# Designing a minibinder against a Ruminobacter plasmid mobilization protein

A lone tryptophan stands out among the leucines and charged residues of a helical site on our target, a plasmid mobilization protein from an unclassified Ruminobacter. The sequence may be just one domain of it.

Target: MKNDNKQKKNNKYEQIHFRISQEDKEIISENARKCNLTVGEYLRQVGCGYTPKNNEHLERIHDLIIVNGDLGRLGGLLKLWLTDQLKVSYYHRKGIVRLLHEIEYNRLQLEEIMEKILKM

Starting binder: MSRRERREREFEEQYEAARELFSQLSDDRLRELRSLLDRLLEYARRYGFFSRRARRNLRMFRDAVDEALRR

Co-folded model of the target and the binder:
Amino acid sequence: MKNDNKQKKNNKYEQIHFRISQEDKEIISENARKCNLTVGEYLRQVGCGYTPKNNEHLERIHDLIIVNGDLGRLGGLLKLWLTDQLKVSYYHRKGIVRLLHEIEYNRLQLEEIMEKILKM
Amino acid sequence: MSRRERREREFEEQYEAARELFSQLSDDRLRELRSLLDRLLEYARRYGFFSRRARRNLRMFRDAVDEALRR
């Protein structure tokens, strides 16, 4: 095969064919999806000794950033209402303060989860 | 008055305060708040955020927003 200069049409690619069980196909397909790769590209990278980057936790980080923003948005509204002194009773303010504490707690837990994911 | 009856009265008073608060908002602001509350309740279901009491408060706020939008 004397095709050292076939760069014109990217005809460098060759094919590998093999049979696998349906169970193995499902596992490989899911692993490729987690890396945002086709099955072929996933197998090529693994077979060449590369470890494809798993992007699943980066998608979770994006979602968690959105959740944290929404928590902050409600927290800001509640703080504004408490400051605006809308003539709610002490008892009604207590309920709002409790919800603010729940928001703060959930945001702290969420930030810890995101830090753990980003570090590993 | 029983502990349960006190809690129910407190919740109703919080609901009325929320309705009064939200009556001062424009319809556009109420719709934005409605959407935010829907997302937060979904986060509570999906990720397990918020105590049962906090989830009840969020639903109470959403109900108050809906009432204000019907005016």

The tryptophan is target W81. All mutations are in the binder, which has 71 residues and three helices. Every structure and binding effect here is computed, not measured.

## 1. E10D/Y47R/A54G

How does E10D/Y47R/A54G compare with the starting binder? It scores below it and is discarded. Originally, binder E10 touches target Y91, Y47 touches target L64, and A54 touches target E102. The mutant cannot be placed reliably, so its contacts are unknown. A charge beside leucine or a flexible glycine in helix 3 could be responsible.

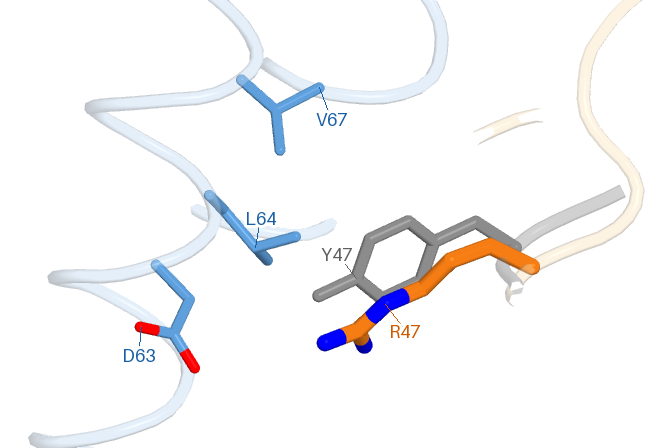
Y47R overlaid on the earlier pose near target D63, L64 and V67, with the old side chain gray, the new one orange and target residues blue. Throughout, dashed lines are the polar contacts of just the one model drawn; only those that persist from model to model count as bonds in the text.

## 2. Q14L/L21F/L41I

What does Q14L/L21F/L41I do? It is predicted to be beneficial and becomes the running best. In helix 1, position 14 moves from target H92 to G95, while F21 keeps leucine's contact with target W81 and adds L77. Position 41 has no lasting contact either way. The larger ring plausibly covers this hydrophobic patch better, though no mutation is isolated.

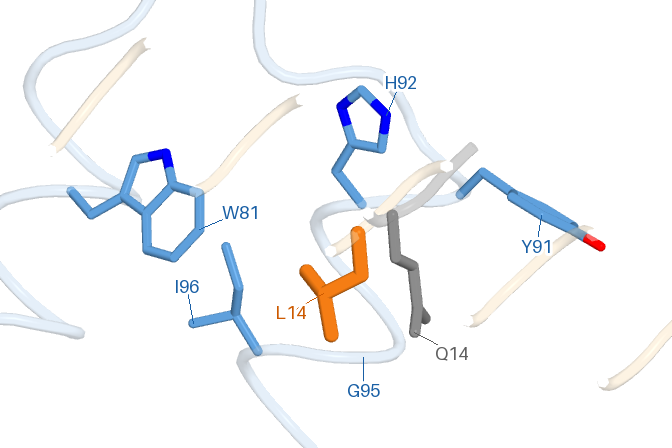
Q14L with target W81, Y91, H92, G95 and I96.

## 3. L36A/Y43F

Does L36A/Y43F change anything in helix 2? The pair is predicted to be neutral and is not kept. Alanine retains target D70 but loses R73 and L74, while F43 adds target L64 and L110 to tyrosine's contact with V67. The changes may cancel, or both may matter little.

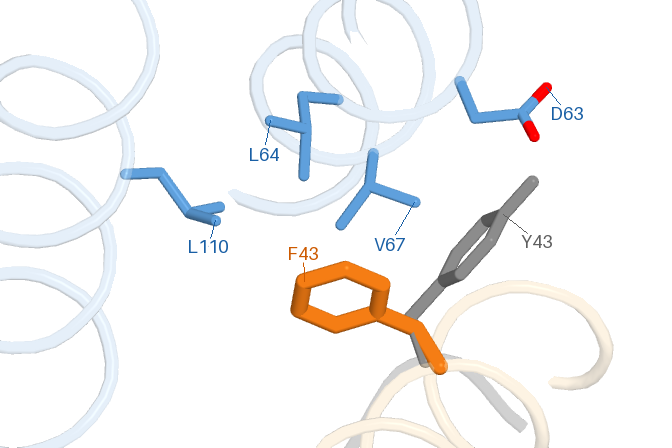
Y43F with target D63, L64, V67 and L110.

## 4. F21L/Y43F

How does F21L/Y43F fare? It scores far below the running best, and no dependable pose emerges. Since mutant 3 tolerates Y43F, suspicion falls on removing the F21 ring from target L77 and W81.

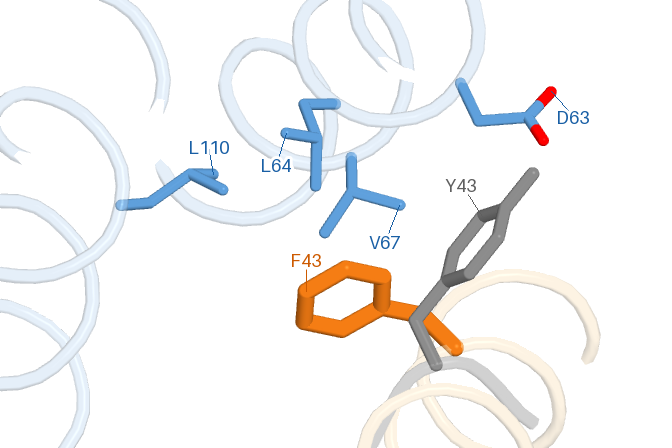
Y43F beside target D63, L64, V67 and L110.

## 5. Y43F/F49Y

And Y43F/F49Y? This mutant is predicted to be deleterious. F43 again reaches target L64, V67 and L110, but loop residue 49 shifts from target V67 and N106 to L110 and I113. Binder F50 loses contact with target E102, as does the backbone hydrogen bond from binder S51. The added hydroxyl may unsettle the loop.

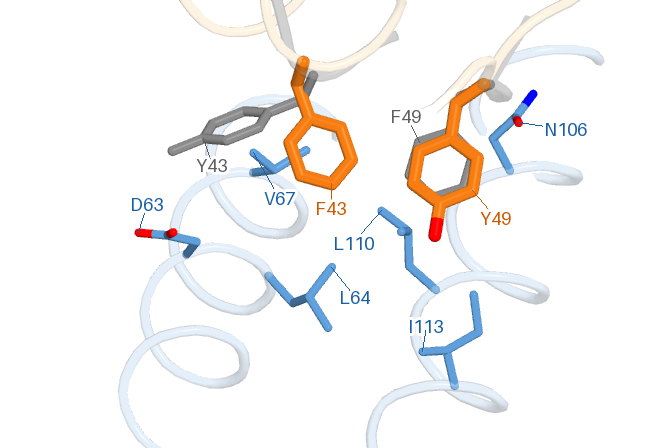
Y43F/F49Y with target D63, L64, V67, N106, L110 and I113.

## 6. A17I/L25N

What follows from A17I/L25N? The mutant scores far below the running best. Position 17 moves from target H92 to G95, the pose shifts, and helix 1 loses contacts with target Y91 and W81 while gaining R98 and L99. Isoleucine may be too bulky here. Loop residue 25 has no stable target contact, but making it polar could disturb the fold.

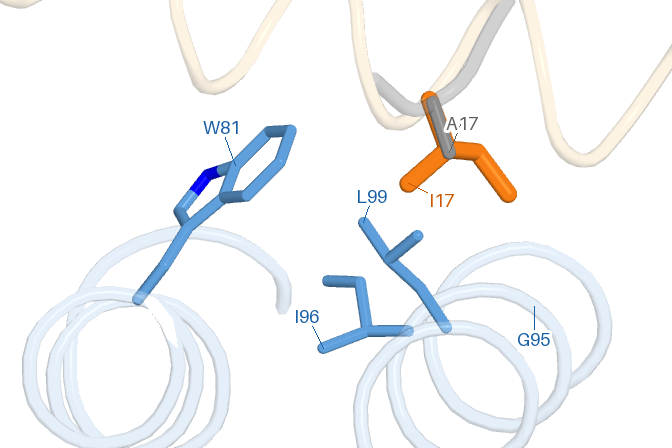
A17I with target W81, G95, I96 and L99, the old binder overlaid on the new pose.

## 7. L36M/L40I

Where does L36M/L40I land? It scores above the running best and replaces it. Both positions keep their partners: target D70, R73 and L74 for 36, and target D70, L71 and L74 for 40. Binder R39 gains target I66, and Y43 gains target L64. Perhaps the new hydrophobic shapes seat helix 2 better.

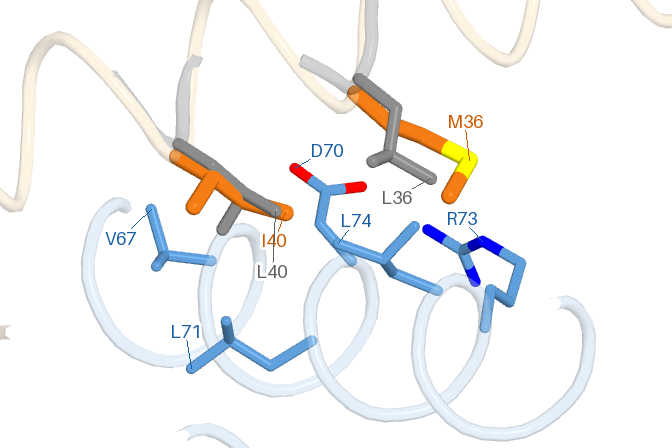
L40I and L36M with target V67, D70, L71, R73 and L74.

## 8. R9N/F22L

What is the effect of R9N/F22L? It is predicted to be deleterious. Position 9 stays off the interface, and position 22 loses only a glancing contact with target L77. Binder F61 also leaves target L99, though new hydrogen bonds form elsewhere. The contacts explain little, but F22 may support the binder's core.

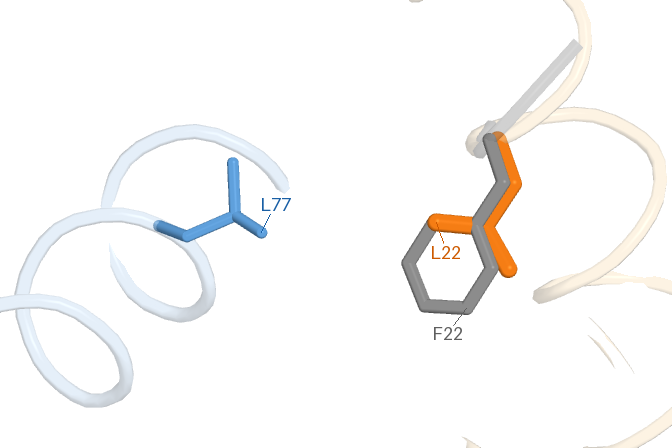
F22L with target L77.

## 9. Y43F/N57E

How about Y43F/N57E? The pair is predicted to be beneficial and becomes the running best. F43 keeps the contacts tyrosine now makes with target L64, V67 and L110. In helix 3, where N57 had no lasting partner, E57 forms a salt bridge with target R98. The binder's F50 backbone also gains a hydrogen bond to target N106. Charge pairing is a plausible cause, but Y43F may contribute.

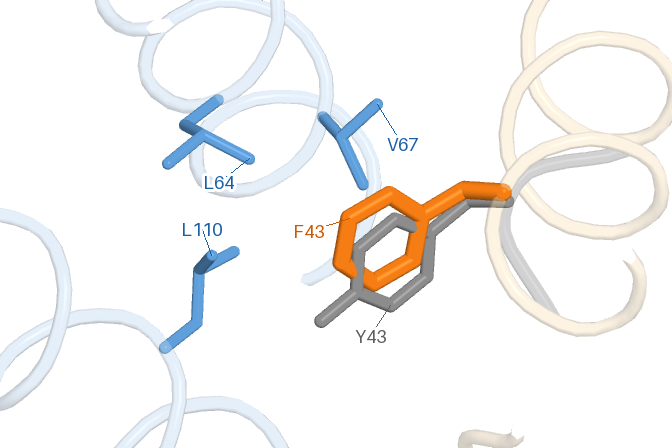
Y43F with target L64, V67 and L110.

## 10. F21N/F43S/E57N

What happens with F21N/F43S/E57N? It scores below the running best. N21 keeps target W81 but loses L77, S43 keeps only target V67, and N57 gives up the salt bridge to target R98. Small polar side chains probably cover the hydrophobic patches poorly, although the losses cannot be separated.

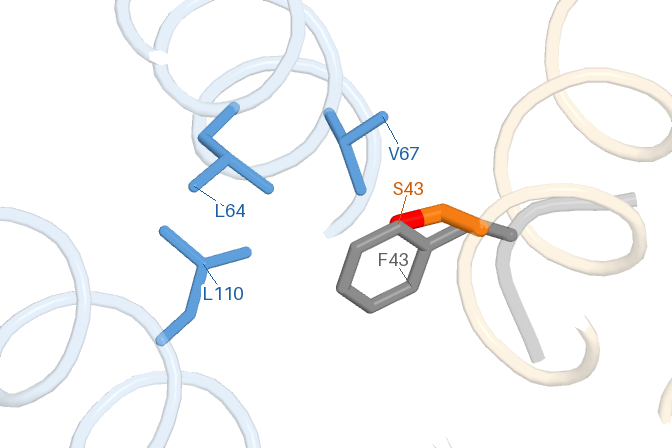
F43S with target L64, V67 and L110.

## 11. F21K/M36I/R53Q

How does F21K/M36I/R53Q compare? It scores about level with the running best, which stays. K21 loses target L77 but still lies against W81 and adds a salt bridge to target D84, which may compensate. I36 loses target L74. Q53 removes a positive charge near target R98, along with most of that contact.

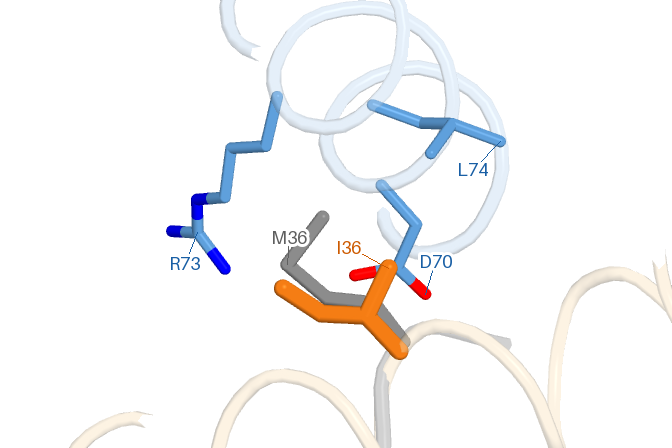
M36I with target D70, R73 and L74.

## 12. E10D/F43L/A54Y

What does E10D/F43L/A54Y bring? It is predicted to be strongly deleterious. The shorter D10 loses glutamate's salt bridge to target K94, and L43 no longer reaches target L110. Y54 presses on target L99, E102 and I103, where alanine only grazed the surface. The binder's S51 backbone loses its hydrogen bond to target E102, which suggests crowding.

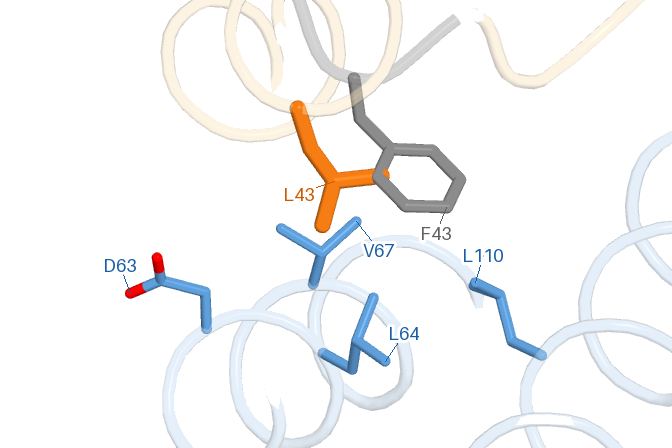
F43L with target D63, L64, V67 and L110.

## 13. F49Y/F61L

And F49Y/F61L? This mutant scores below the running best. Y49 keeps target N106 and L110 but loses I113. In helix 3, F61 rested on target L78, W81 and L99, whereas leucine only brushes the last two, probably leaving that hydrophobic hollow underfilled.

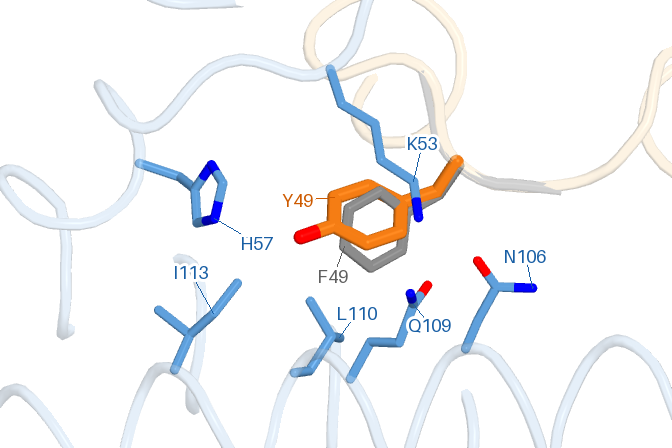
F49Y with target K53, H57, N106, Q109, L110 and I113, the old binder overlaid on the new pose.

## 14. M36S/R53Q

Does M36S/R53Q make a difference? It is predicted to be neutral and is not adopted. Serine gives up target R73 and L74 but hydrogen-bonds to target D70. Q53 again trades most of its contact with target R98 for relief from like-charge repulsion.

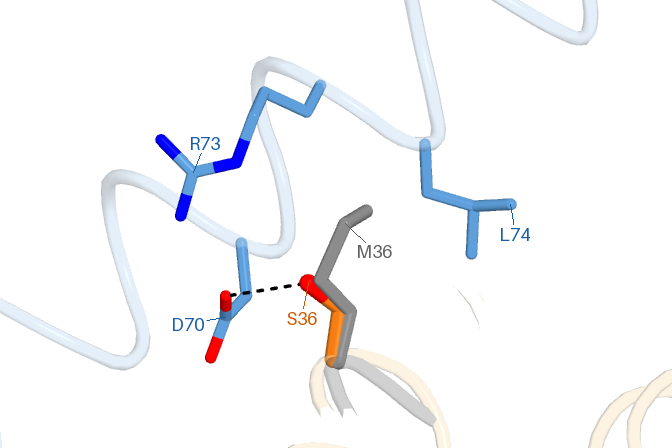
M36S with target D70, R73 and L74.

## 15. E20I/M36S

What about E20I/M36S? It scores about the same as the running best, which is retained. Neither residue at position 20 engages the target, and S36 again hydrogen-bonds to target D70. With mutant 14, this suggests that position 36 does not need a large hydrophobic side chain.

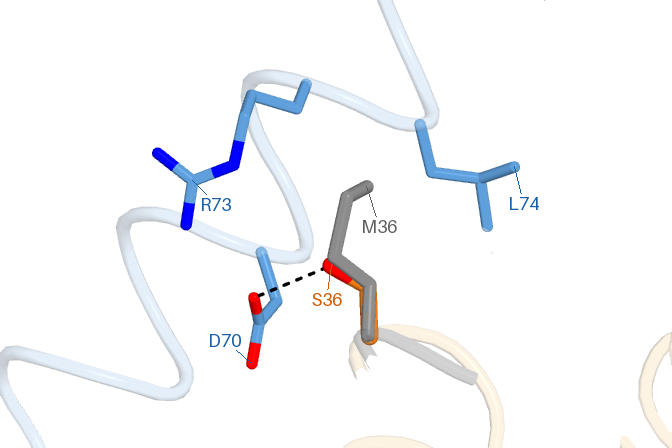
M36S beside target D70, R73 and L74.

## 16. F21M/I40F

How does F21M/I40F perform? It scores far below the running best. M21 keeps target W81 but loses L77, with no salt bridge in exchange. F40 keeps target L71 but swaps D70 and L74 for V67. The ring may be too large for the space isoleucine fills, though either mutation could be costly.

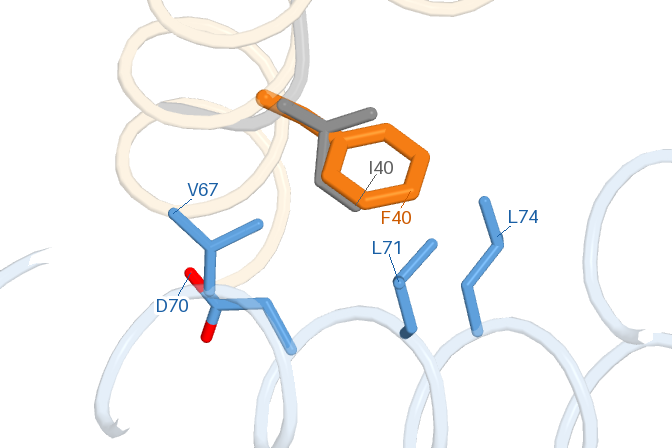
I40F with target V67, D70, L71 and L74.

## 17. A18W/R53D

What comes of A18W/R53D? The pair is predicted to be strongly deleterious. Where A18 skimmed target W81, tryptophan lies against target L78 and W81, and binder F61 loses W81, as if displaced. D53 hardly reaches target R98 despite its complementary charge. The binder's F50 backbone also loses its hydrogen bond to target N106.

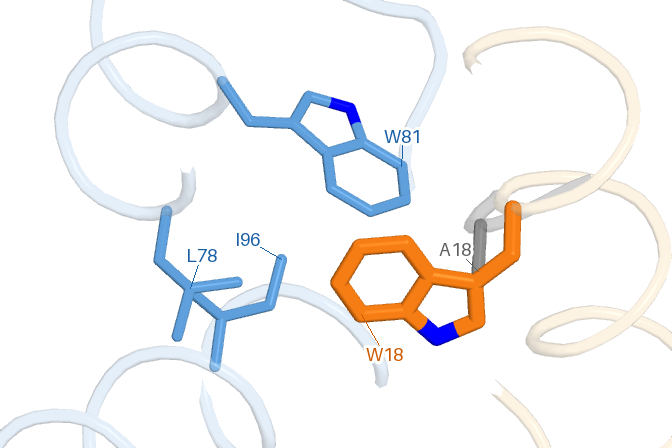
A18W with target L78, W81 and I96.

## 18. F22L/A54I

Where does F22L/A54I stand? It scores far below the running best. L22 again loses the light contact with target L77, and I54 presses on target E102. Binder R39, I40 and F49 lose target I66, L74 and N106 respectively. The drop exceeds that of mutant 8, which shares F22L, hinting that position 54 has little room.

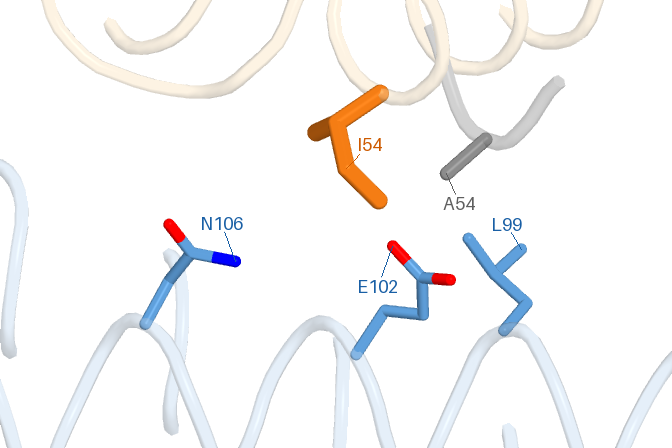
A54I with target L99, E102 and N106.

## The best design and what the target wants

Mutant 9 is the best overall. It carries Q14L/L21F/L36M/L40I/L41I/Y43F/N57E, scores far above the starting binder and has a confidently predicted interface.

Final binder: MSRRERREREFEELYEAAREFFSQLSDDRLRELRSMLDRIIEFARRYGFFSRRARRELRMFRDAVDEALRR

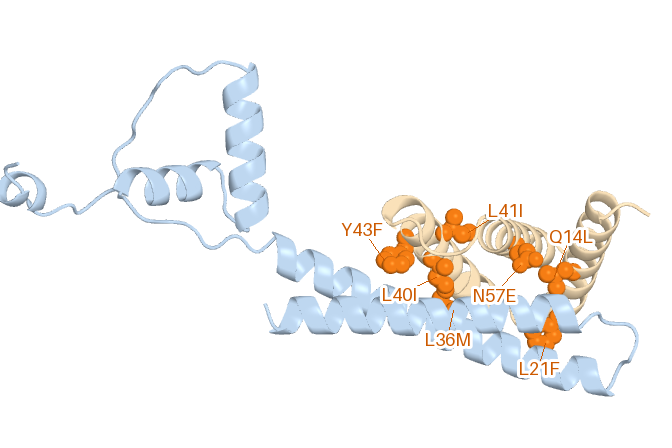
The whole final complex, with the target pale blue, the binder pale orange and side chains that differ from the start as orange spheres.

The predictions favor a hydrophobic center. Binder F21 and F61 flank target W81, I40 sits against target L71 and L74, and F43 covers target L64, V67 and L110. In the binder's loop, F49 meets target L110 and I113, F50 meets target L71 and I103, and the F50 and S51 backbones hydrogen-bond to target N106 and E102 respectively.

At the edges, the predictions favor complementary charges: binder E10 with target K94, R39 with target D70, and E57 with target R98. Binder position 36 accepts varied side chains, 53 accepts glutamine, and 21 can take a lysine that reaches target D84.

They disfavor bulk at binder positions 17, 18 and 54, an aromatic ring at 40, tyrosine at 49, and smaller side chains at 22, 43 and 61, as well as leucine, methionine or asparagine at 21. Because every mutant combines mutations, these position-by-position preferences remain inferences.